Antibody side chains at a restriction endonuclease domain

The target is a bacterial restriction endonuclease domain-containing protein, or possibly one domain of it: MEIAASIAPEICVEIISEGNTKKEMEIKKLLYLEAKAIEVWFCEESGTMRFFNQQGELKQSLLVPDFPKQVKR

The starting binder is an antibody Fv: VH: QVQLPESGPRLVKPSETLSLTCSVSGESVSTENRAWTWIRQHPGKGLEWIGNIDHTGSTYYSPSLKTRLTISIDTSKNQFYLRLNSATAADTAVYYCARGLAIFFNGRILFFAMDVWGQGTTVTVSS VL: DIVMTQSPLSLPVTPGEPASISCRSSQSLLNSDGLIYLDWYLQKPGQSPQLLIYLAKYLDSGVPDRFSGSGSGTYFTLKISRVEAEDVGVYYCMQSVQLPITFGQGTKVEIK

Folding the sequences together gives this model.
């Protein structure tokens, strides 16, 4: 099972579960961005969305600016 | 906190099977992106990788040991195991189990960041 | 197999001084994902190894910031800005860019 494609989609999304460590998630973010994802999104267990690009964490997605910061899981 | 105590016989006779257990607590062996790893250290020497097993049951073995080596996992007991057949004196070492990351990328699996280790168990192979 | 060669093999230090350990690989440790698969481990006397640095430069949780890692391609350095007595032990570099995973032979750091 691949985490990211070699021709990366514009947005790569990870659904965070209880078993995911902080180190693991940081590394997945690095892998997606190295594979040329424009944005990486984490959906936390709480439903809180975090958005990132090459420059760092974003308050809101630049590609989908209307996407909510909170989703139902 | 995650702990990985090793257990098994301390003395193994030549030609017999060296068998060790790593008991995992604080985390499920079924957790994704984990490499459940065996490492050994011969007396007065450095570290040698033996092999890994991941949550899917896929195994990766050192080529020098592969023909004698079986690593397996039991999710109901939350343990993973080392079996090394046809033991010789050259297998005398301290054996460690360790947890690392296993990440699949571009058709390959990569292992790194072994951040939890057992205390180590000494196995002597002698007549 | 990728051969990992550490230098020096023995490094006597005085507390408060900097220390530097190098590790050279027989092949590049840069993977197609842009990351460098080189870890550093410390084995203190009588203890199991512990992770210090992963992917050449990232400190594991709880590792003091006096430790740092750097390097590229085939040459890597672990530095301790100010050695403390608790830093004694054997330091190992490890590559995992390809199987089999291989370690350097170790650098023993000890107080003069």
């Amino acid at each position: 099972m691949e985490i990211a494609a070699s021709i990366a989609p514009e947005i790569c999304v990870e659904i965070i579960s209880e078993g995911n460590t902080k180190k693991e998630m940081e590394i997945k973010k690095l892998l997606y961005l190295e594979a040329k994802a424009i944005e990486v999104w984490f959906c936390e267990e709480s439903g809180t969305m975090r958005f990132f690009n090459q420059q760092g964490e974003l308050k809101q997605s630049l590609l989908v600016p209307d996407f909510p910061k909170q989703v139902k899981r | 906190q995650v702990q990985l105590p090793e257990s098994g016989p301390r003395l193994v006779k030549p030609s017999e099977t060296l068998s060790l257990t790593c008991s995992v607590s604080g985390e499920s062996v079924s957790t994704e992106n984990r490499a459940w790893t065996w490492i050994r250290q011969h007396p007065g020497k450095g570290l040698e990788w033996i092999g890994n097993i991941d949550h899917t049951g896929s195994t990766y073995y050192s080529p020098s040991l592969k023909t004698r080596l079986t690593i397996s996992i039991d999710t109901s007991k939350n343990q993973f195991y080392l079996r090394l057949n046809s033991a010789t004196a050259a297998d005398t070492a301290v054996y460690y189990c360790a947890r690392g990351l296993a990440i699949f990328f571009n058709g390959r699996i990569l292992f790194f960041a072994m951040d939890v280790w057992g205390q180590g168990t000494t196995v002597t192979v002698s007549s | 197999d990728i051969v990992m060669t550490q230098s020096p093999l023995s490094l006597p230090v005085t507390p408060g001084e900097p220390a530097s350990i190098s590790c050279r690989s027989s092949q590049s440790l840069l993977n197609s994902d842009g990351l460098i698969y080189l870890d550093w481990y410390l084995q203190k006397p009588g203890q199991s190894p512990q992770l210090l640095i992963y992917l050449a430069k990232y400190l594991d949780s709880g590792v003091p910031d006096r430790f740092s890692g750097s390097g590229s391609g085939t040459y890597f350095t672990l530095k301790i800005s100010r050695v403390e007595a608790e830093d004694v032990g054997v330091y190992y570099c490890m590559q995992s860019v390809q199987l089999p995973i291989t370690f350097g032979q170790g650098t023993k750091v000890e107080i003069k």

The site is a helical stretch of the target from Lys22 to Ala35, with loop residues Gly19 and Thr21. It offers charged groups at Lys23, Glu24 and Lys28, and a nonpolar patch formed by Ile27, Leu30, Leu31 and Ala35. Antibody residues are marked HC or LC for the heavy or light chain and numbered sequentially along each; unmarked residues belong to the target.

At the start, the third HC loop and the first two LC loops cover the nonpolar patch. HC Arg34 forms a salt bridge with Glu24 and a hydrogen bond to the Gly19 backbone, while HC Asp115 and LC Asp60 pair with Lys23.

All structures and binding outcomes here are computed predictions, and none comes from an experiment. Each mutant is made from, and compared with, the incumbent, meaning the best design so far.

How do LC Asp33Glu and LC Tyr58Val fare against the starting design?

Prediction: The mutant is superior by the score and becomes the incumbent. LC Glu33, longer by one carbon, still rests against Leu31, whereas LC Val58 gives up the tyrosine's contact with Leu30. Elsewhere, HC Ile103 reaches Lys28, HC Phe105 reaches Tyr32 and HC Leu110 reaches Leu31, although LC Leu55 loosens from Ile27. A closer fit of the third HC loop may outweigh the losses.

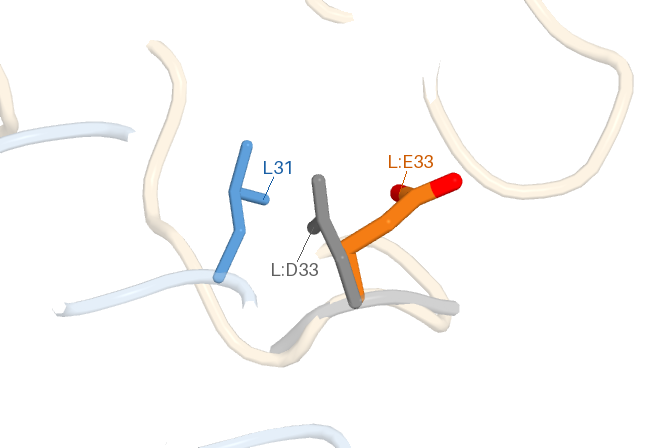
LC Asp33Glu beside target Leu31, with the old side chain gray, the new one orange and the target blue. Throughout, dashed lines are the polar contacts of just the one model drawn; the text counts only contacts that most of the models share.

What follows from HC Ile103Leu with HC Leu110Phe, both in the third HC loop?

Prediction: By the score, this pair is far inferior, and no reliable complex emerges. In the incumbent, HC Ile103 lies against Ile27 and Lys28, and HC Leu110 against Leu31. Both replacements remain hydrophobic, which suggests that branching or bulk matters at one or both positions.

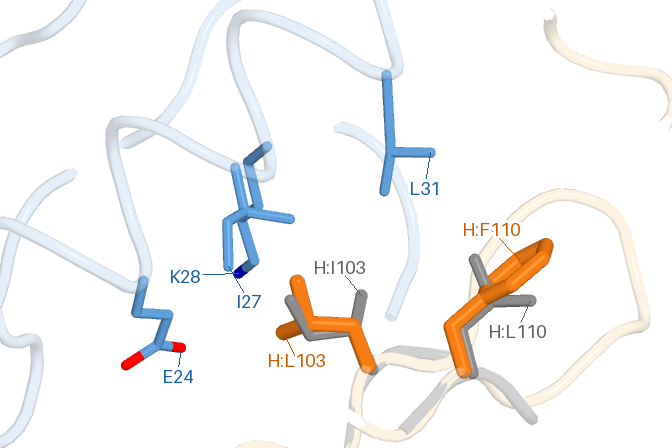
HC Ile103Leu and HC Leu110Phe with target Glu24, Ile27, Lys28 and Leu31.

What happens with HC Asn33Tyr in the first HC loop and HC Leu101Glu in the third?

Prediction: The result is far inferior by the score. HC Asn33 normally touches Glu24, and HC Leu101 touches Lys23 and Glu24, but the mutant cannot be placed with confidence. A new carboxylate might repel Glu24, or the tyrosine ring might crowd it.

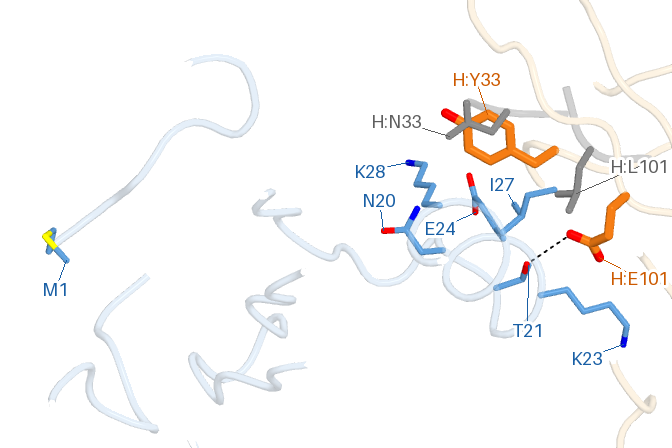
HC Asn33Tyr and HC Leu101Glu among target residues including Lys23, Glu24 and Lys28.

How does the design respond to HC Phe112His and LC Tyr54His?

Prediction: It becomes far inferior by the score, with its position on the target uncertain. HC Phe112, in the third loop, and LC Tyr54, in the framework, both cover Ile27 in the incumbent, and the tyrosine also meets Lys23. Histidine is smaller and more polar, so it probably shields this nonpolar surface less well.

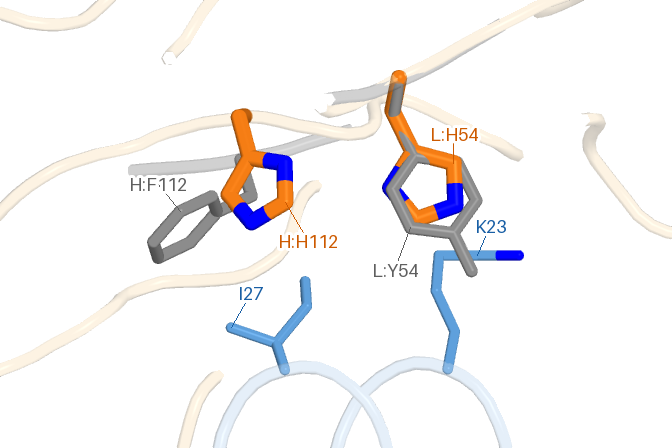
HC Phe112His and LC Tyr54His, overlaid on the incumbent's pose, near target Lys23 and Ile27.

Where do HC Asp54Thr and LC Val58Leu, in each chain's second loop, leave the design?

Prediction: Superior by the score, this mutant is the new incumbent. HC position 54 has no lasting target contact before or after. LC Leu58 reaches farther than valine and just brushes Glu26 and Leu30. That may help, but so light a contact does not clearly explain the gain.

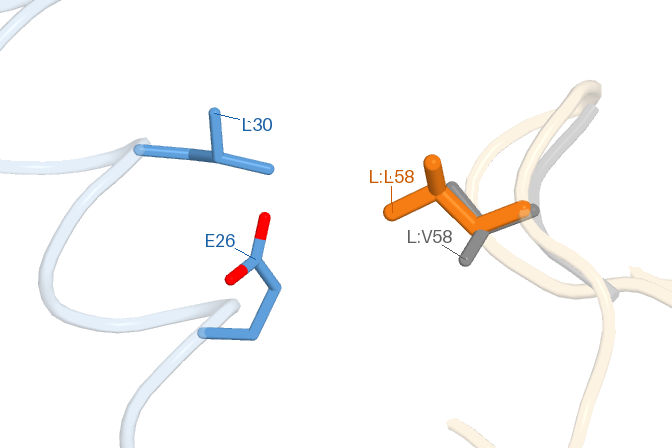
LC Val58Leu beside target Glu26 and Leu30.

What is the effect of HC Phe105Val together with LC Tyr54His?

Prediction: The combination is far inferior by the score and yields no dependable structure. The HC Phe105 ring spans Leu31, Tyr32 and Ala35, a surface that valine is probably too small to cover. LC Tyr54His again alters a contact with Lys23 and Ile27, though its own share of the loss is unknown.

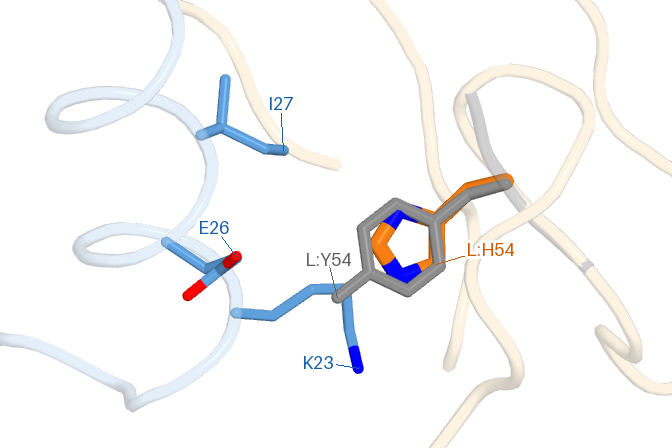
LC Tyr54His, overlaid on the incumbent's pose, with target Lys23, Glu26 and Ile27.

How do HC Asn33Met, HC Ile103Val and LC Leu55Gly compare with the incumbent?

Prediction: They are far inferior by the score, leaving the bound arrangement unresolved. In the incumbent, HC Asn33 hydrogen-bonds to Glu24, which a methionine side chain cannot do. Valine shortens the group facing Ile27 and Lys28, and glycine removes one that grazes Ile27 and Leu30. Any of these could contribute.

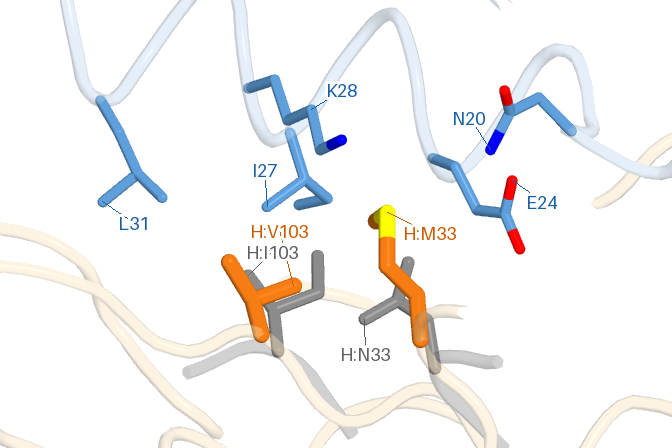
HC Asn33Met and HC Ile103Val near target Glu24, Ile27 and Lys28.

What comes of combining HC Asn33Ile, HC Phe105Tyr and LC Leu58Ile?

Prediction: This mutant is also far inferior by the score, and its contacts cannot be assigned. HC Ile33 lacks the amide that bonds to Glu24, while HC Tyr105 adds a hydroxyl where the ring meets Leu31, Tyr32 and Ala35. Either seems a likelier cause than altered branching at the lightly engaged LC position 58.

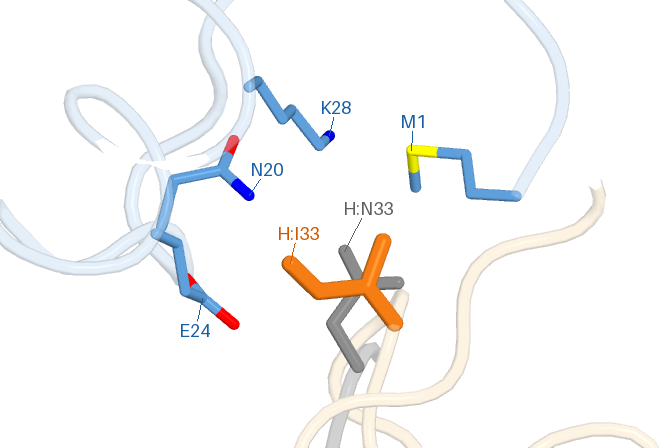
HC Asn33Ile with target Asn20, Glu24 and Lys28.

What if HC His55Arg and HC Ser58Arg, in the second HC loop, accompany the reversion LC Glu33Asp?

Prediction: The mutant is inferior by the score. Neither HC position holds the target before or after, and LC Asp33 still meets Leu31. However, HC Thr31 loses a contact with Gly19, as does HC Ile103 with Lys28, so the cost may be indirect.

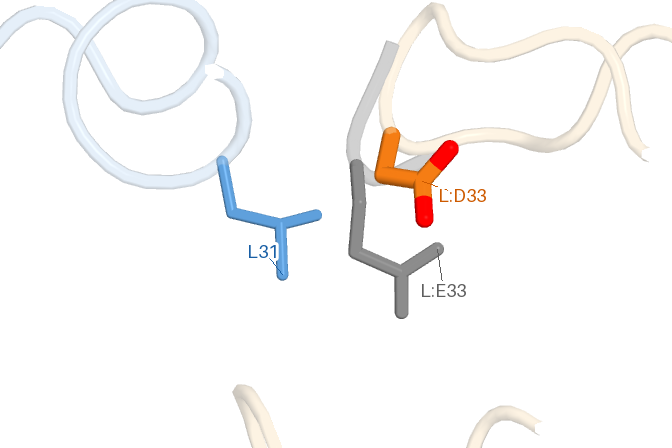
LC Glu33Asp beside target Leu31.

How does HC His55Gln fare with HC Ser58Arg?

Prediction: The two are about level with the incumbent by the score and are not kept. Both positions remain without steady target contacts. This suggests that the preceding loss owes more to HC Arg55 or LC Asp33 than to HC Arg58.

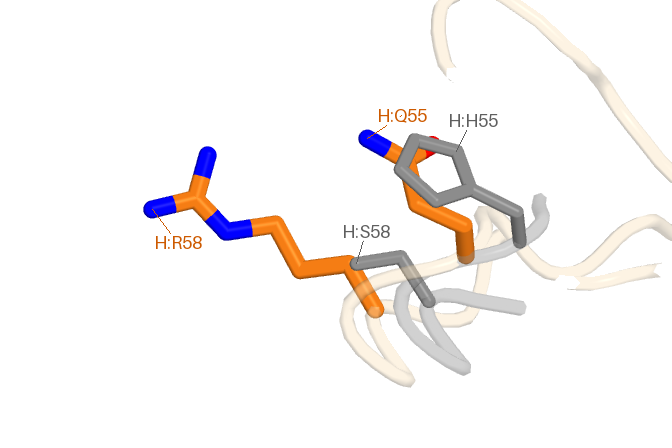
HC His55Gln and HC Ser58Arg, with no target residue near enough to show.

What results from HC Leu110Phe paired with LC Gly34Ser in the first LC loop?

Prediction: The pair is far inferior by the score. HC Phe110 loses the leucine's contact with Leu31, and LC Glu33 also leaves that residue. LC Ser34 only skims Glu34, as the glycine does. Both mutants carrying HC Phe110 fare badly, hinting that its rigid ring disturbs the fit around Leu31.

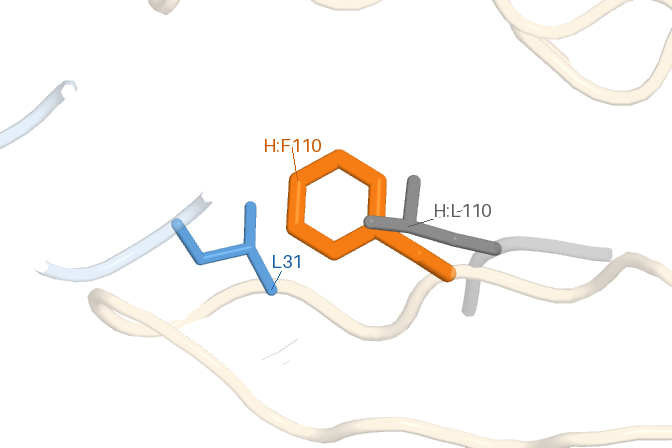
HC Leu110Phe near target Leu31.

How do HC Asp115Glu, in the third HC loop, and LC Tyr54Trp affect the design?

Prediction: They make it inferior by the score. HC Glu115 preserves the salt bridge to Lys23, and LC Trp54 retains Lys23 and Ile27 while adding Glu26. Meanwhile HC Ile103 slips from Lys28. The larger side chains may shift the fit, but the contacts offer no clear explanation.

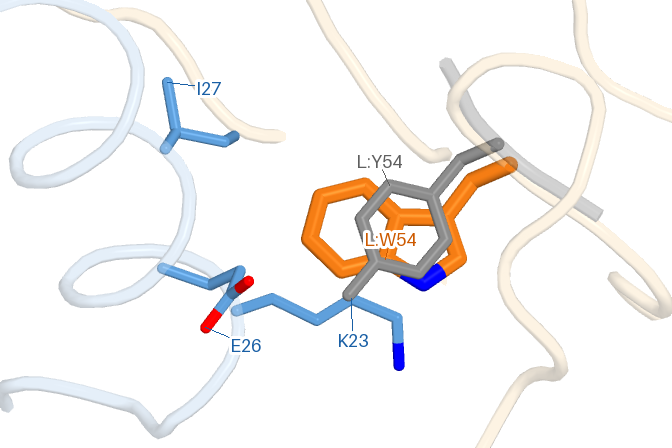
LC Tyr54Trp with target Lys23, Glu26 and Ile27.

What happens when HC Asn33Trp, HC Phe112Tyr and LC Leu58Tyr come together?

Prediction: The score places this mutant far below the incumbent, and no trustworthy pose is found. Tryptophan replaces the small amide bonded to Glu24, a hydroxyl joins the ring covering Ile27, and tyrosine returns near Glu26 and Leu30. Crowding is plausible, since every change adds bulk.

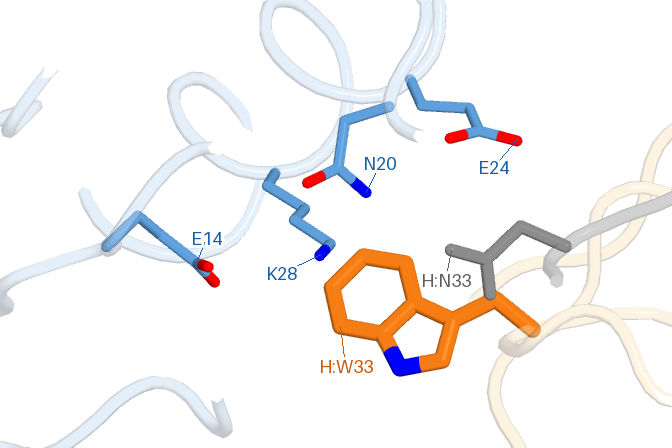
HC Asn33Trp near target Asn20, Glu24 and Lys28.

How does the design fare with the neighboring changes LC Gly34Val and LC Leu35Glu?

Prediction: It is far inferior by the score. LC Val34 now presses against Glu34 and LC Leu55 against Ile27, but LC Glu35 abandons the leucine's contacts with Leu30 and Leu31. LC Glu33 also loses Leu31, and HC Thr31 loses Gly19. A charged group probably suits this nonpolar patch poorly.

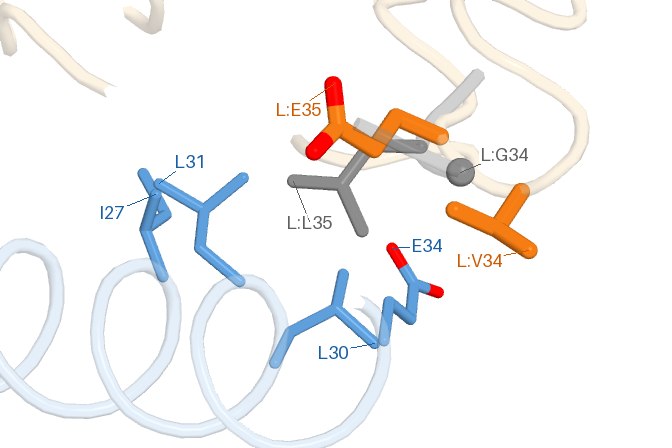
LC Gly34Val and LC Leu35Glu with target Ile27, Leu30, Leu31 and Glu34.

What do HC Phe105Ile and LC Leu35Asn do together?

Prediction: They give a mutant far inferior by the score, with no convincing placement. The original residues both cover Leu31, with HC Phe105 extending to Tyr32 and Ala35 and LC Leu35 to Leu30. A smaller hydrophobe and a polar amide likely leave that surface less well buried.

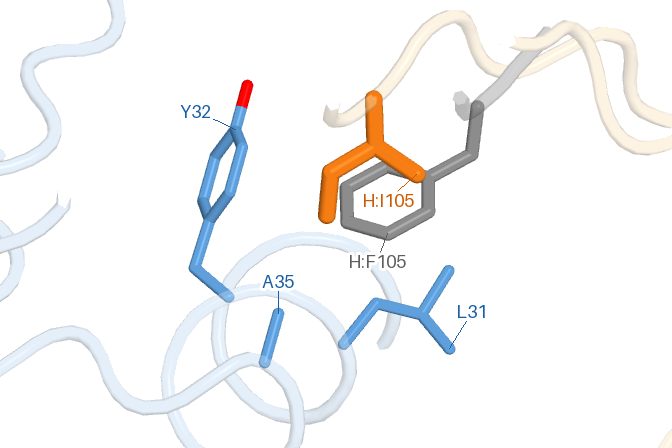
HC Phe105Ile beside target Leu31, Tyr32 and Ala35.

Where does a mutant with HC Leu101Val, HC Ile103Arg and LC Asp60Asn stand?

Prediction: By the score it is far inferior, and its binding mode is uncertain. Valine shortens the side chain lying on Lys23 and Glu24, and asparagine removes a charge paired with Lys23. Arginine brings a positive charge to the position facing Ile27 and Lys28, a plausible mismatch with both.

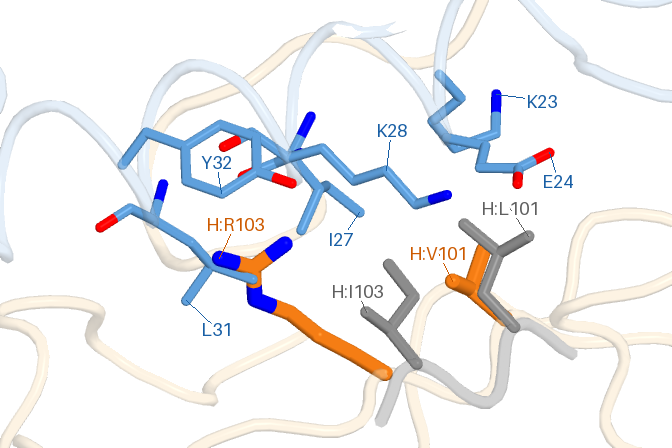
HC Leu101Val and HC Ile103Arg, overlaid on the incumbent's pose, near target Lys23, Glu24, Ile27 and Lys28.

What follows from HC Ile109Leu, HC Ala113Gly and LC Leu55Ile?

Prediction: This set is superior by the score and is carried forward. Where HC Ala113 simply rests against Lys23, the glycine hydrogen-bonds to it through the backbone. LC Ile55 settles onto Ile27, which the leucine only grazes, and HC position 109 still makes no steady contact. HC Asp115 and LC Asp60 both lose their salt bridges to Lys23, so the new bond and closer packing may more than compensate.

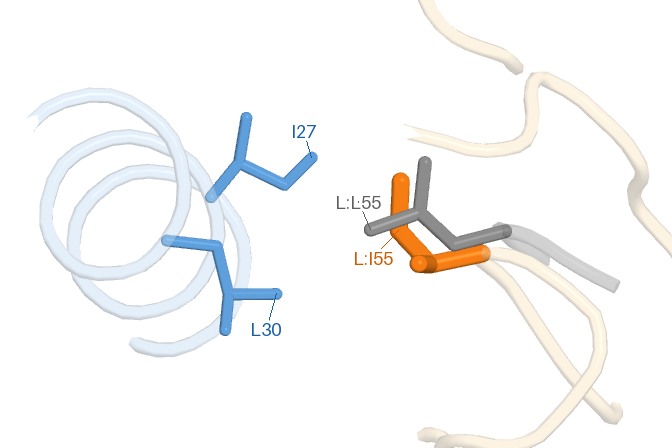
LC Leu55Ile beside target Ile27 and Leu30.

How does HC Ser58Arg fare alongside LC Asn31Ser and LC Tyr37His in the first LC loop?

Prediction: The mutant is superior by the score and replaces the incumbent. None of these positions has a steady target contact before or after, so the contacts do not explain the gain.

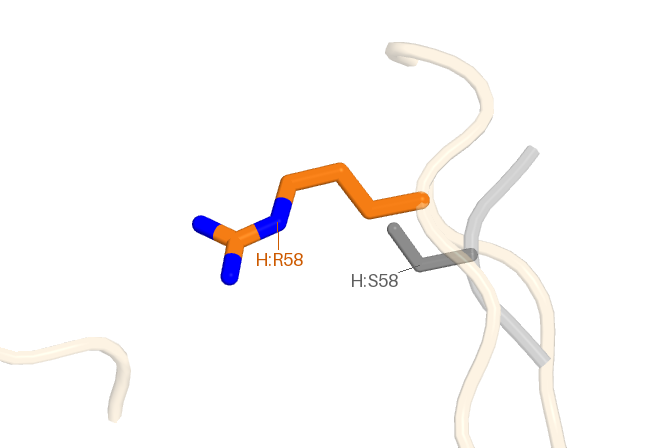
HC Ser58Arg, with no target residue close enough to appear.

This last incumbent is the best design overall, far superior to the start by the score, with a confidently predicted interface. It carries HC Asp54Thr, HC Ser58Arg, HC Ile109Leu, HC Ala113Gly, LC Asn31Ser, LC Asp33Glu, LC Tyr37His, LC Leu55Ile and LC Tyr58Leu.

Its sequence is: VH: QVQLPESGPRLVKPSETLSLTCSVSGESVSTENRAWTWIRQHPGKGLEWIGNITHTGRTYYSPSLKTRLTISIDTSKNQFYLRLNSATAADTAVYYCARGLAIFFNGRLLFFGMDVWGQGTTVTVSS VL: DIVMTQSPLSLPVTPGEPASISCRSSQSLLSSEGLIHLDWYLQKPGQSPQLLIYIAKLLDSGVPDRFSGSGSGTYFTLKISRVEAEDVGVYYCMQSVQLPITFGQGTKVEIK

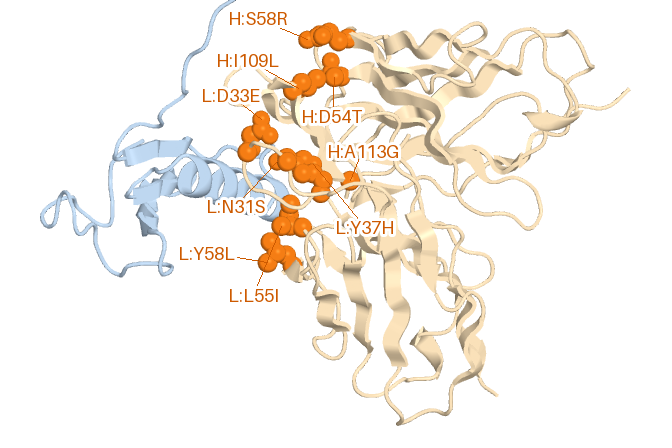
The whole final complex, with the target pale blue, the antibody pale orange and side chains that differ from the start as orange spheres.

For this target, the predictions favor closely fitted hydrophobic side chains over the helix. HC Ile103, HC Phe112, LC Tyr54 and LC Ile55 surround Ile27. HC Phe105, HC Leu110 and LC Leu35 cover Leu31 and its neighbors, joined by LC Glu33.

At the polar end, they favor a small hydrogen-bonding amide at HC Asn33 and a positive charge at HC Arg34, both facing Glu24, with HC Leu101 packed alongside and HC Thr31 against Gly19. Lys23 is met by the HC Gly113 backbone, LC Leu51 and LC Tyr54, and salt bridges to it appear dispensable in that setting.

The predictions disfavor polar residues at LC position 35, phenylalanine at HC position 110, and replacement of HC Asn33, HC Leu101, HC Ile103 or the interface's aromatic rings, even by close relatives. Because every mutant combines changes, each of these preferences remains an inference.